# Nanobody substitutions at a helical face of CheY

A methionine lies on a helix of CheY, the bacterial chemotaxis protein, with an isoleucine one turn away and a pair of phenylalanines on a neighboring helix. This greasy patch, bordered by charged residues and loops, was the site for a nanobody (VHH) design.

Target sequence: MTKILVIDDDSQILEMVTEFLADAGYEVFGASDGDKGVELFREKSPDLVITDIIMPGKEGIGTLMDIKNQAPDVKAIAISGGGRVVRASDALKDASFFGAEEIIEKPFSCDNLLETVKKVLGESNKS

Starting nanobody: DVQLVESGGGLVQPGGSLRLSCAASESISGINFLAWYRQGPGEQRELVAVIDNDLRTKYADSVKGRFTISRDNAKNMVYLLMSNLRPEDTAVYYCNRVFYPPWGQGTQVTVSS

Modelled complex:
């Protein structure tokens, strides 16, 4: 079963994403900050990390760098939003520099999230 | 608004070295990720080096082994030591926080034989 780690300090986002992806058939682990996220990554060895890039304490970028240093092959999606204006093309290039395969801007739909997850995991359907 | 002022650019021959400086208007000890970007003629701006408060670094493949980013939180300075410069390194260089508009004026580096 594909394991997904979700890291976001917004409890509503964390709960929504965790429940939605679990309903879609993934084993999902949630962390409310980057330090807890890195600990959970070491413990669970997830196949995909979804992290908000702006969080208090250990920033999402720092969390992503720590995880990619430990497991260079793990897939990653960055969530961008909250307070600062970032053009999508600039944000994707910056996120790619840190090893994120895709970026999702807040606000986002659950369908868009699932499509992005499937794309990054290589699970695109052709049925 | 945090202001970051780039300096130290100039004309240099291939194989030469140059040190860029970035002076911050506020303390950088509260800014975890600081970076150098560059924009070549007709190109999009790209990230070339990043450094965090733990002094961990990451570089673009095109500059690995030739560029060194550093920071001095006590002086509110970020540096980029560029060595073994190539014509392809010609660009306006910008210092910024990662994911943080707006941009400064940058400093021009021209590598020409």
């Amino acid at each position: 079963m594909t394991k997904i780690l979700v890291i976001d300090d917004d409890s509503q986002i964390l709960e929504m994403v965790t429940e939605f992806l679990a309903d879609a058939g993934y084993e999902v682990f949630g962390a409310s900050d980057g330090d807890k996220g890195v600990e959970l990554f070491r413990e669970k060895s997830p196949d995909l990390v979804i992290t908000d890039i702006i969080m208090p304490g250990k920033e999402g970028i720092g969390t992503l760098m720590d995880i990619k240093n430990q497991a260079p092959d793990v897939k990653a999606i960055a969530i961008s939003g909250g307070g600062r204006v970032v053009r999508a093309s600039d944000a994707l290039k910056d996120a790619s520099f840190f090893g994120a395969e895709e970026i999702i801007e807040k606000p986002f739909s659950c369908d868009n999230l699932l499509e992005t997850v499937k794309k990054v995991l290589g699970e695109s359907n052709k049925s | 608004d945090v202001q970051l002022v780039e300096s130290g650019g100039g004309l240099v021959q291939p194989g030469g070295s140059l040190r860029l400086s970035c002076a911050a208007s506020e303390s950088i000890s509260g800014i975890n990720f600081l970076a150098w970007y560059r924009q070549g003629p007709g190109e999009q701006r790209e990230l070339v080096a990043v450094i965090d408060n733990d002094l961990r670094t990451k570089y673009a493949d095109s500059v690995k082994g030739r560029f060194t980013i550093s920071r001095d939180n006590a002086k509110n300075m970020v540096y980029l030591l560029m060595s073994n410069l190539r014509p392809e390194d010609t660009a306006v260089y910008y210092c910024n926080r990662v994911f943080y508009p707006p941009w400064g004026q940058g400093t021009q580096v021209t590598v020409s034989s």

Numbering is sequential along each chain and follows no antibody scheme. All structures and all gains or losses in binding were computed, and none was checked by experiment.

In the starting model, the nanobody's Phe33 (CDR1) lay against target Ile61, Gly62 and Met65, and its Val50 (CDR2) against target Phe97 and Phe98. CDR3 reached target Ile61 and the nearby loops, while the nanobody's Arg56 (CDR2) formed a salt bridge with target Asp66. In each round a script made several nanobody substitutions in the current lead, initially the starting design, and the variant was compared with that lead.

## Round 1: p.Phe33Val, p.Val50Gly, p.Phe99Leu

With these three side chains shortened, predicted affinity increased greatly. Val33 kept target Ile61 and Met65 and exchanged Gly62 for Phe98. Gly50 only grazed the target phenylalanines that valine had pressed against. In CDR3, Leu99 left target Asp94 and Ala95, gained Ile54 and Glu59, and retained Ile53, Ile61 and Ala91.

Less bulk may have let the surfaces settle closer, since the nanobody's Asp52 now reached target Met65 and its Arg56 reached Asn69. The variant became the current lead.

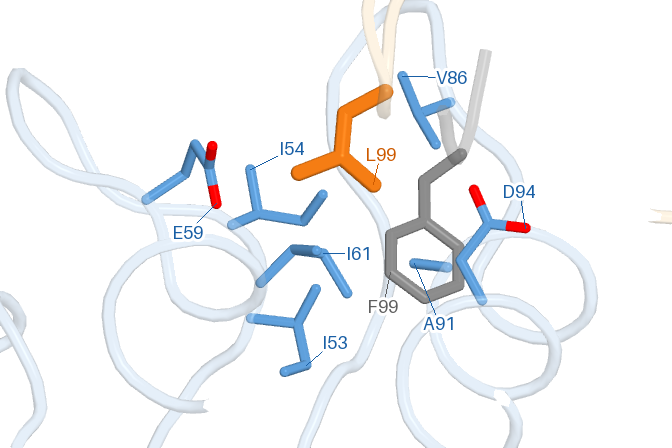
p.Phe99Leu among target Ile53, Ile54, Ile61 and Ala91, with the old side chain in gray, the new one in orange and target residues in blue. Here and below, any dashes link polar atoms that lie close in one sampled model; the text counts only contacts that most of the models share.

## Round 2: p.Val33Phe, p.Gly50Val, p.Pro101Asn

Two reversions and a CDR3 asparagine were computed to be highly unfavorable. Phe33 and Val50 recovered their original contacts, but the nanobody's Leu47 lost target Phe98 and its Asp52 lost Met65, as though the added bulk propped the interface open. Asn101 only brushed target Val85 and Val86, where proline had rested. The lead was kept.

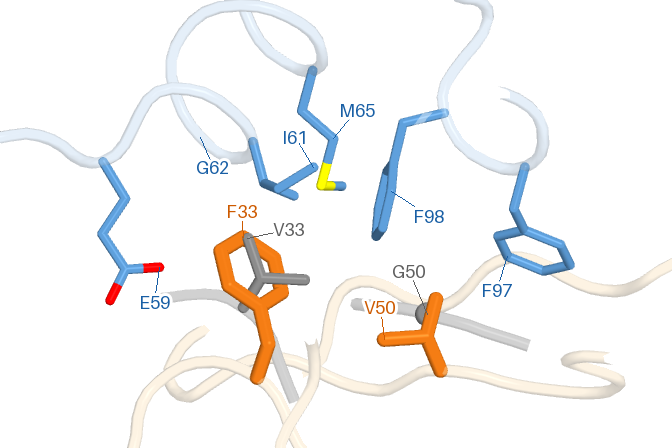
p.Val33Phe and p.Gly50Val with target Ile61, Met65, Phe97 and Phe98.

## Round 3: p.Asp52Tyr, p.Arg56Thr, p.Pro101Lys

This variant underperformed badly in silico and was dropped. In CDR2, Tyr52 met target Met65 as aspartate had, but short, neutral Thr56 could not keep the salt bridge to target Asp66. Lys101 found no stable partner. A new salt bridge from the nanobody's Arg97 to target Glu59 evidently did not compensate.

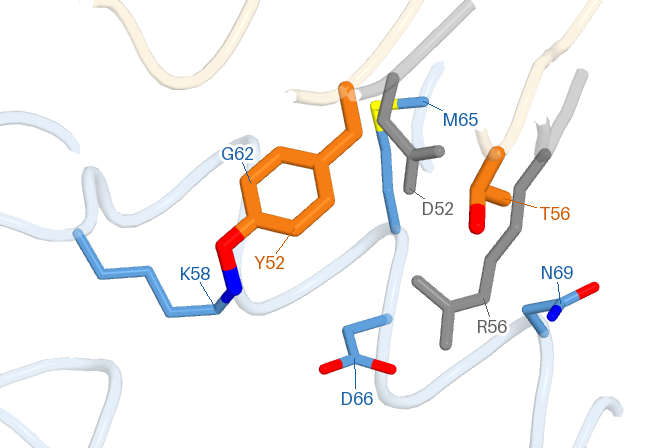
p.Asp52Tyr and p.Arg56Thr near target Met65, Asp66 and Asn69.

## Round 4: p.Val33Gln, p.Arg56Ser, p.Val98Met

Predicted binding was sharply reduced, and the lead stayed. The variant could not be placed reliably, so its contacts are unknown. Glutamine brought a polar amide to a position that had faced hydrophobic residues, and serine removed the charge that had paired with target Asp66. Methionine lengthened a CDR3 side chain that had touched target Ile61 and Phe98.

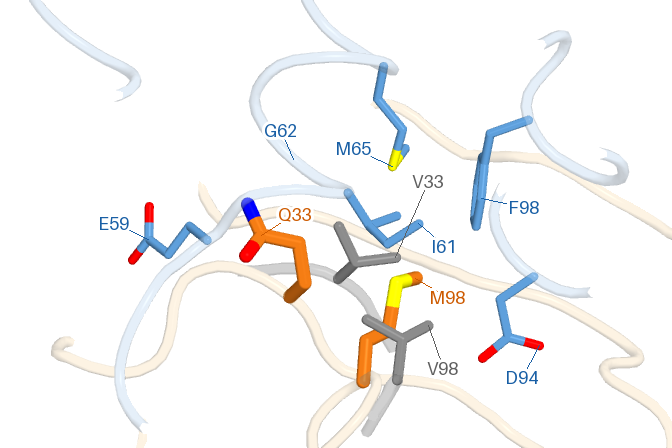
p.Val33Gln and p.Val98Met with target Ile61, Met65 and Phe98.

## Round 5: p.Asp52Glu, p.Tyr59Val, p.Leu99Val

The modelled interaction got weaker, and the set was discarded. Glu52 gained a salt bridge to target Lys58 but also approached the like-charged Asp66. Position 59 in CDR2 skimmed target Phe97 before and after. Val99 gave up target Glu59 and Ala91 for Val86 and a backbone hydrogen bond to Asp94. A shorter side chain may have filled this hydrophobic recess less well.

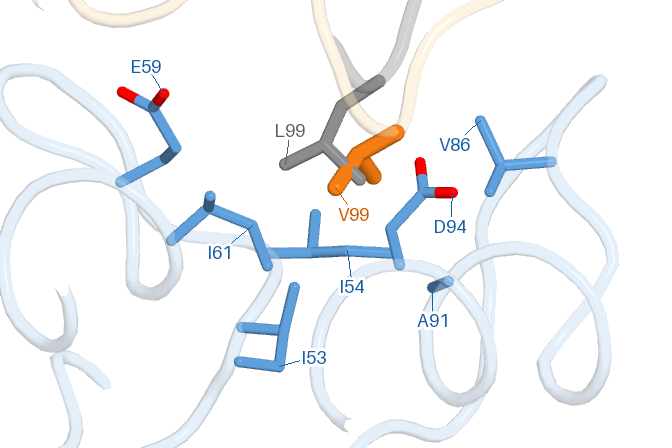
p.Leu99Val with target Ile53, Ile54, Ile61, Val86 and Asp94.

## Round 6: p.Asn32Ile, p.Val33Ile, p.Asp52Glu

Predicted affinity decreased steeply, so none of these was retained. Ile32 in CDR1 remained marginal, like the asparagine before it, and Ile33 touched the same target residues as valine. Glu52 again came near target Asp66, this time without a salt bridge to Lys58. Repulsion may have contributed, but the contacts hardly explain so large a loss.

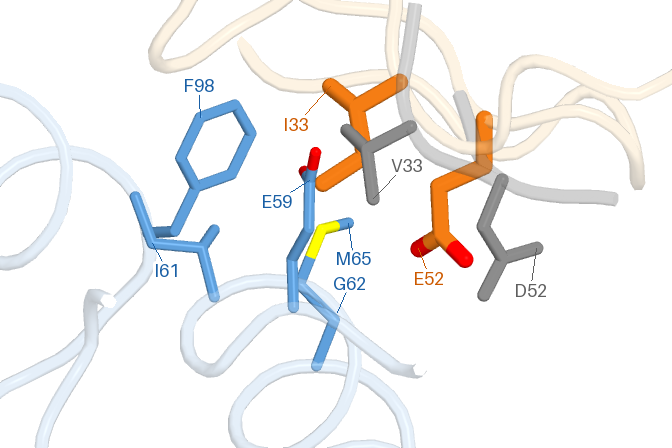
p.Val33Ile and p.Asp52Glu beside target Ile61, Met65 and Phe98.

## Round 7: p.Gly50Lys, p.Asp52Phe, p.Leu99Ile

The combination was computed to be very unfavorable and was set aside. No dependable pose emerged. A long, charged lysine plausibly had no room where glycine had faced target Met65, Phe97 and Phe98. The bulkier Phe52 and the differently branched Ile99 could not be judged separately.

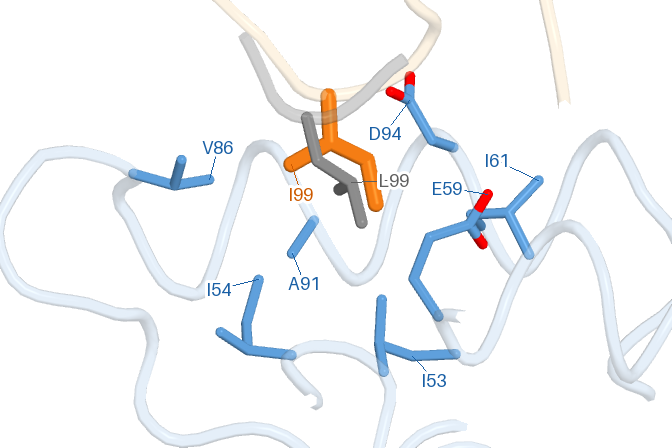
p.Leu99Ile, with the variant laid onto the earlier design's pose, near target Ile53, Ile54 and Ile61.

## Round 8: p.Val33Met, p.Tyr59Lys, p.Val98Pro

These substitutions underperformed in silico, leaving the lead in place. Met33 added target Gly62 to valine's contacts, and Lys59 stayed peripheral. Pro98 lost target Ile61 and Phe98 and only grazed Asp94. Its ring, tied back to the backbone, probably left that hydrophobic surface poorly covered.

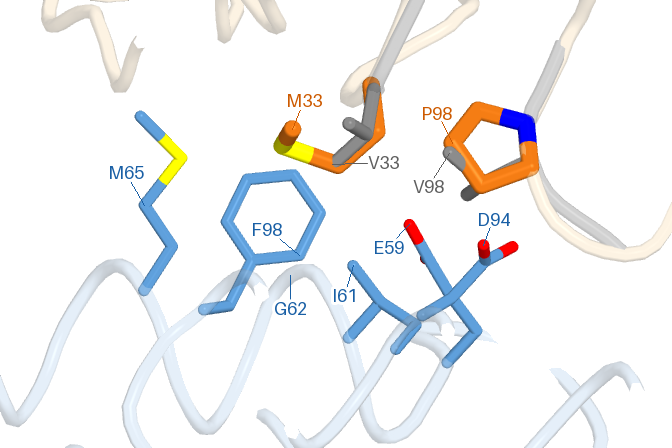
p.Val33Met and p.Val98Pro with target Ile61, Gly62, Asp94 and Phe98.

## Round 9: p.Ser29Ala, p.Val98Ile, p.Pro101Gly

Predicted binding was improved by this set. Position 29 in CDR1 had no lasting target contact before or after. Ile98, one carbon larger than valine, held target Ile61 and Phe98 and also reached Asp94, while Gly101 largely let go of target Val85 and Val86. The nanobody's Arg56 gained target Met65, and its Val33 lost Phe98.

Fuller packing at position 98 or a more flexible CDR3 could explain the gain, but neither was isolated. All three substitutions were carried forward in the new current lead.

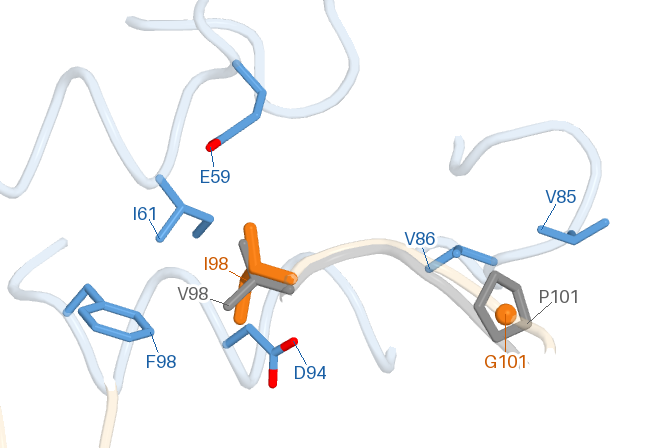
p.Val98Ile and p.Pro101Gly with target Ile61, Val85, Val86, Asp94 and Phe98.

## Round 10: p.Asp52Ile, p.Tyr59Phe, p.Leu99Phe

Predicted affinity decreased, and the variant was dropped. Ile52 added target Ile61 to Met65, while Phe59 remained at the rim. Phe99 reached target Asp94, Ala95 and Ile103 but left Glu59 and Ile61, and the nanobody's Arg56 no longer packed against target Met65 or Asp66. The larger ring may have gained its contacts at a cost to the fit elsewhere.

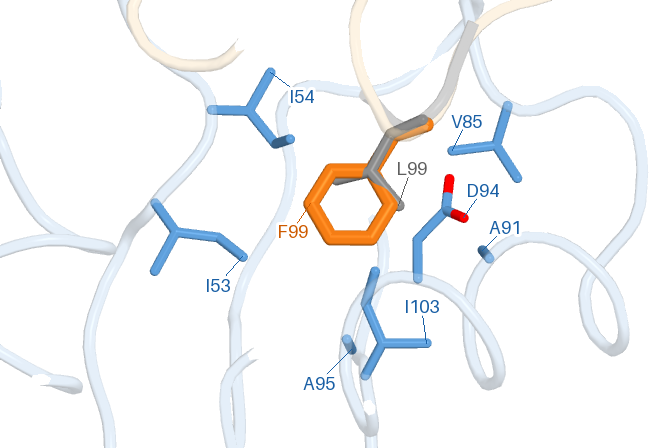
p.Leu99Phe, with the old binder laid onto the new pose, among target Ile53, Ile54, Asp94, Ala95 and Ile103.

## Round 11: p.Val33Thr, p.Tyr59Ile, p.Pro102Asp

The modelled interaction got far weaker, and the lead held. The model gave no trustworthy placement. Threonine resembles valine in shape, but its hydroxyl may have been ill suited to target Ile61 and Met65. Tyr59 had made little contact and Pro102 in CDR3 none that lasted, so any effect there was probably indirect.

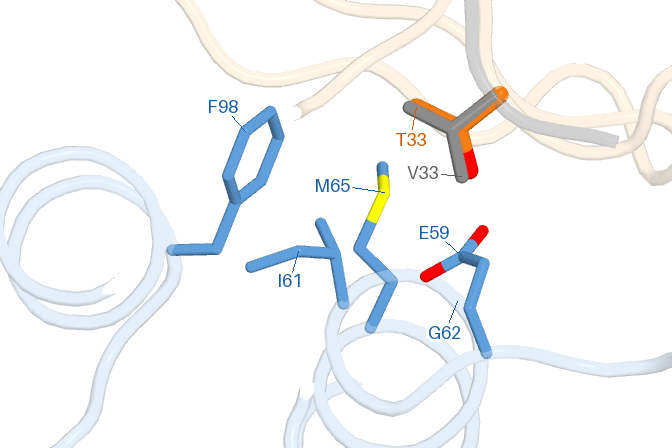
p.Val33Thr, with the variant laid onto the earlier design's pose, beside target Ile61 and Met65.

## Round 12: p.Arg56Tyr, p.Lys58Val, p.Leu99Arg

Predicted binding was greatly reduced, and nothing was carried forward. Tyr56 still lay against target Met65 and Asn69 but lacked the salt bridge to Asp66. Val58 in CDR2 kept lysine's contacts with target Phe97 and Phe98. Of leucine's partners, Arg99 retained only target Ile54, consistent with a charged group being hard to bury in that recess.

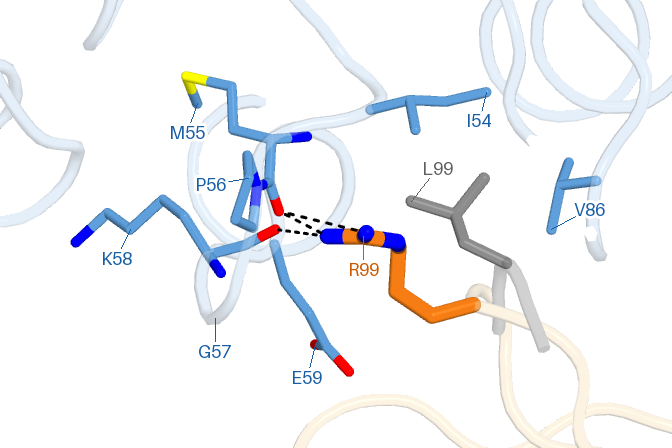
p.Leu99Arg near target Ile54, Lys58, Glu59 and Val86.

## Round 13: p.Val33Phe, p.Gly50Val, p.Ile98Val

Restoring these starting residues was computed to be strongly unfavorable, so the lead stood. Phe33 regained target Gly62 and Val50 pressed on Phe98, which Val98 no longer reached. As in round 2, the nanobody's Leu47 lost target Phe98 and its Asp52 lost Met65, again suggesting crowding.

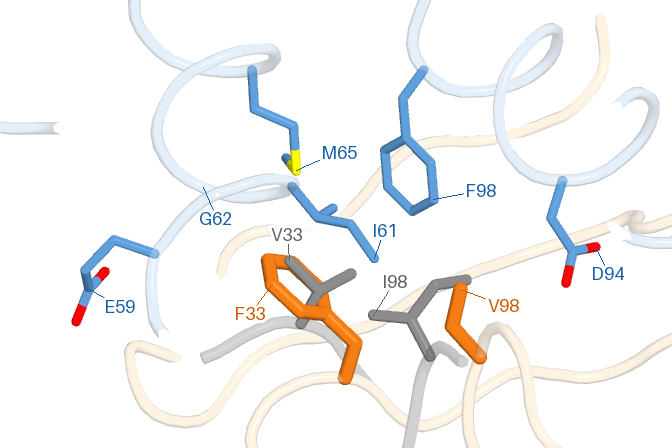
p.Val33Phe and p.Ile98Val with target Ile61, Gly62, Met65 and Phe98.

## Round 14: p.Gly50Val, p.Thr57Leu, p.Ile98Val

This set underperformed by a wide margin in silico and was discarded. Val50 lay against target Phe97 and Phe98, while the nanobody's Val33 lost Met65 and its Arg56 lost Asn69. Leu57 in CDR2 gave up threonine's faint touch on target Met65, and Val98 kept isoleucine's partners. The loss came without Phe33, which strengthened the suspicion that bulk at position 50 hindered the fit.

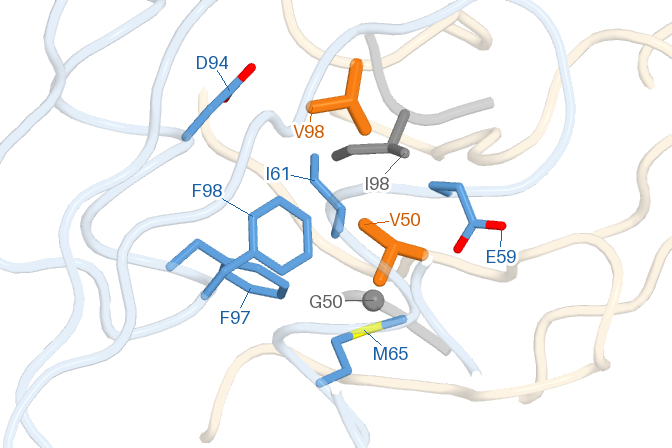
p.Ile98Val and p.Gly50Val with target Ile61, Asp94, Phe97 and Phe98.

## Round 15: p.Val33Pro, p.Arg56Asp, p.Tyr100Met

Predicted affinity fell a long way, and the lead remained. Pro33 kept target Ile61 but lost Met65. Asp56 replaced the salt bridge with a negative charge close to target Asp66, presumably turning attraction into repulsion. In CDR3, where tyrosine had brushed target Val86, Met100 made a backbone hydrogen bond to target Arg87.

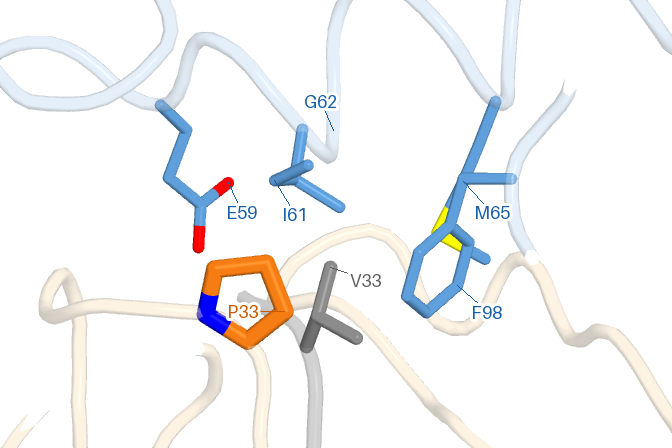
p.Val33Pro with target Ile61, Gly62 and Met65.

## Round 16: p.Val33Gln, p.Tyr59Asn, p.Tyr100Trp

The modelled interaction got much weaker, so the variant was dropped. Gln33 touched target Ile61 but not Met65, fitting the idea that a polar side chain suited this patch poorly. Asn59 stayed marginal, and Trp100 leaned on target Arg84. The nanobody's Leu47 and Arg56 lost their packing against target Phe98 and Asp66, respectively.

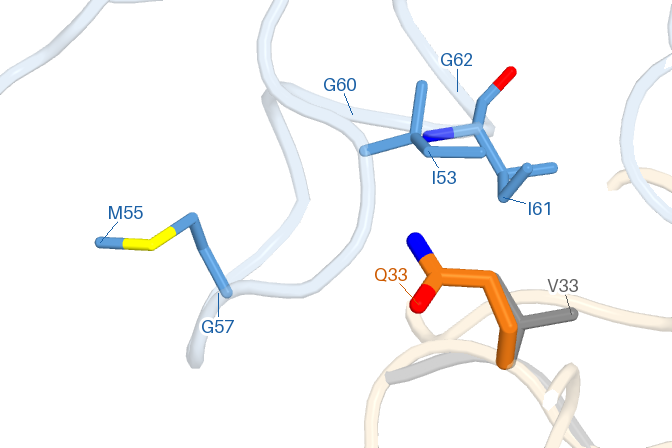
p.Val33Gln, with the old binder laid onto the new pose, near target Ile53, Met55, Ile61 and Gly62.

## Round 17: p.Val33Ala, p.Gly50Ala, p.Arg56Ala

With three alanines, predicted binding was heavily reduced, and the lead was kept. Ala33 lost target Met65, Ala50 pressed on Phe98, and Ala56 abandoned Asp66 and Asn69. The nanobody shifted on the target, and its Leu99 came away from target Glu59 and Ile61. Small side chains were apparently no general advantage.

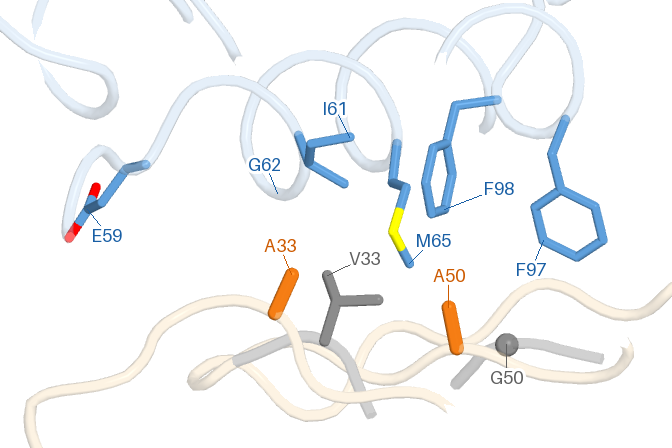
p.Val33Ala and p.Gly50Ala with target Ile61, Met65, Phe97 and Phe98.

## Round 18: p.Asn32Arg, p.Tyr59Ile, p.Pro102Leu

These changes were computed to be unfavorable and were not retained. Asn32 had only skimmed the target, whereas Arg32 lay against target Lys58, bringing two positive charges together. Ile59 still grazed target Phe97 and Leu102 had no stable contact, leaving repulsion as the most visible candidate cause.

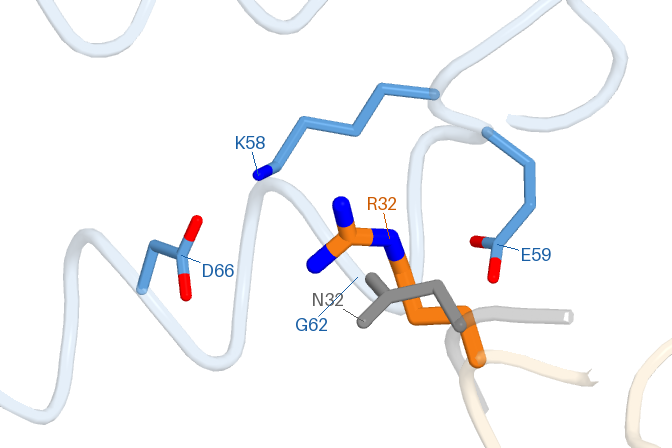
p.Asn32Arg near target Lys58, Glu59, Gly62 and Asp66.

## Round 19: p.Gly50Lys, p.Tyr59Trp, p.Tyr100Asp

Predicted affinity decreased drastically, and the lead was unchanged. As with Lys50 in round 7, no reliable pose was found, consistent with there being little room beside target Phe98. Trp59 and Asp100 replaced tyrosines that had only brushed target Phe97 and Val86, and their effects could not be separated.

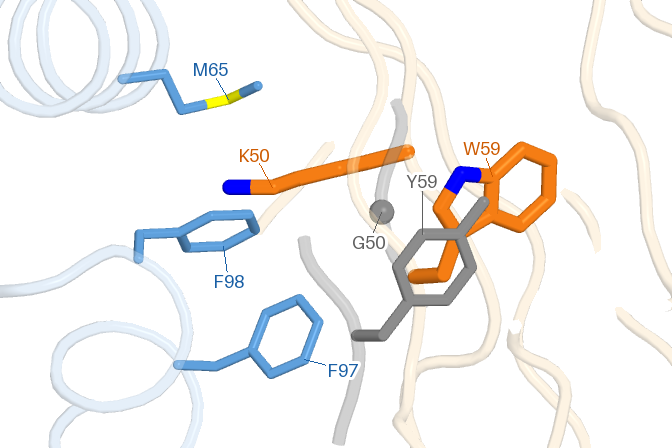
p.Gly50Lys and p.Tyr59Trp with target Met65, Phe97 and Phe98.

## Final design

The best design overall came from round 9 and carried p.Ser29Ala, p.Phe33Val, p.Val50Gly, p.Val98Ile, p.Phe99Leu and p.Pro101Gly. It far outperformed the starting nanobody in silico, although its predicted interface was only moderately confident.

Final sequence: DVQLVESGGGLVQPGGSLRLSCAASESIAGINVLAWYRQGPGEQRELVAGIDNDLRTKYADSVKGRFTISRDNAKNMVYLLMSNLRPEDTAVYYCNRILYGPWGQGTQVTVSS

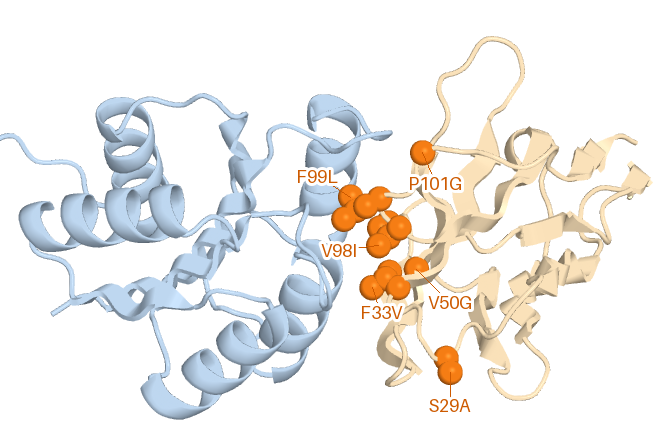
The whole final complex, with the target in pale blue, the binder in pale orange and the side chains that differ from the start as orange spheres.

## What this face of CheY wants

Because substitutions always came in groups, the preferences at single positions are inferences. The predictions favored moderately sized aliphatic side chains on the nanobody: Val33 against target Ile61 and Met65, Ile98 against Ile61 and Phe98, and Leu99 in the recess lined by Ile53, Ile54, Ile61 and Ala91. They favored glycine at position 50, where the target seemed to leave little room, and Arg56 opposite target Asp66. Every variant that replaced either residue had much lower predicted affinity.

Other nanobody residues completed the modelled interface. Framework Leu47 and CDR2 Lys58 covered target Phe97 and Phe98, and Asp52 touched Met65. Framework Tyr37 and Gln44 formed hydrogen bonds to target Asp94 and Lys93, respectively.

The predictions disfavored aromatic rings or polar groups at nanobody positions 33 and 99, added bulk at 50, proline at 98 and loss of the positive charge at 56. They also argued against adding like charges beside target Lys58 or Asp66, although the best design tolerated its own Asp54 near the latter.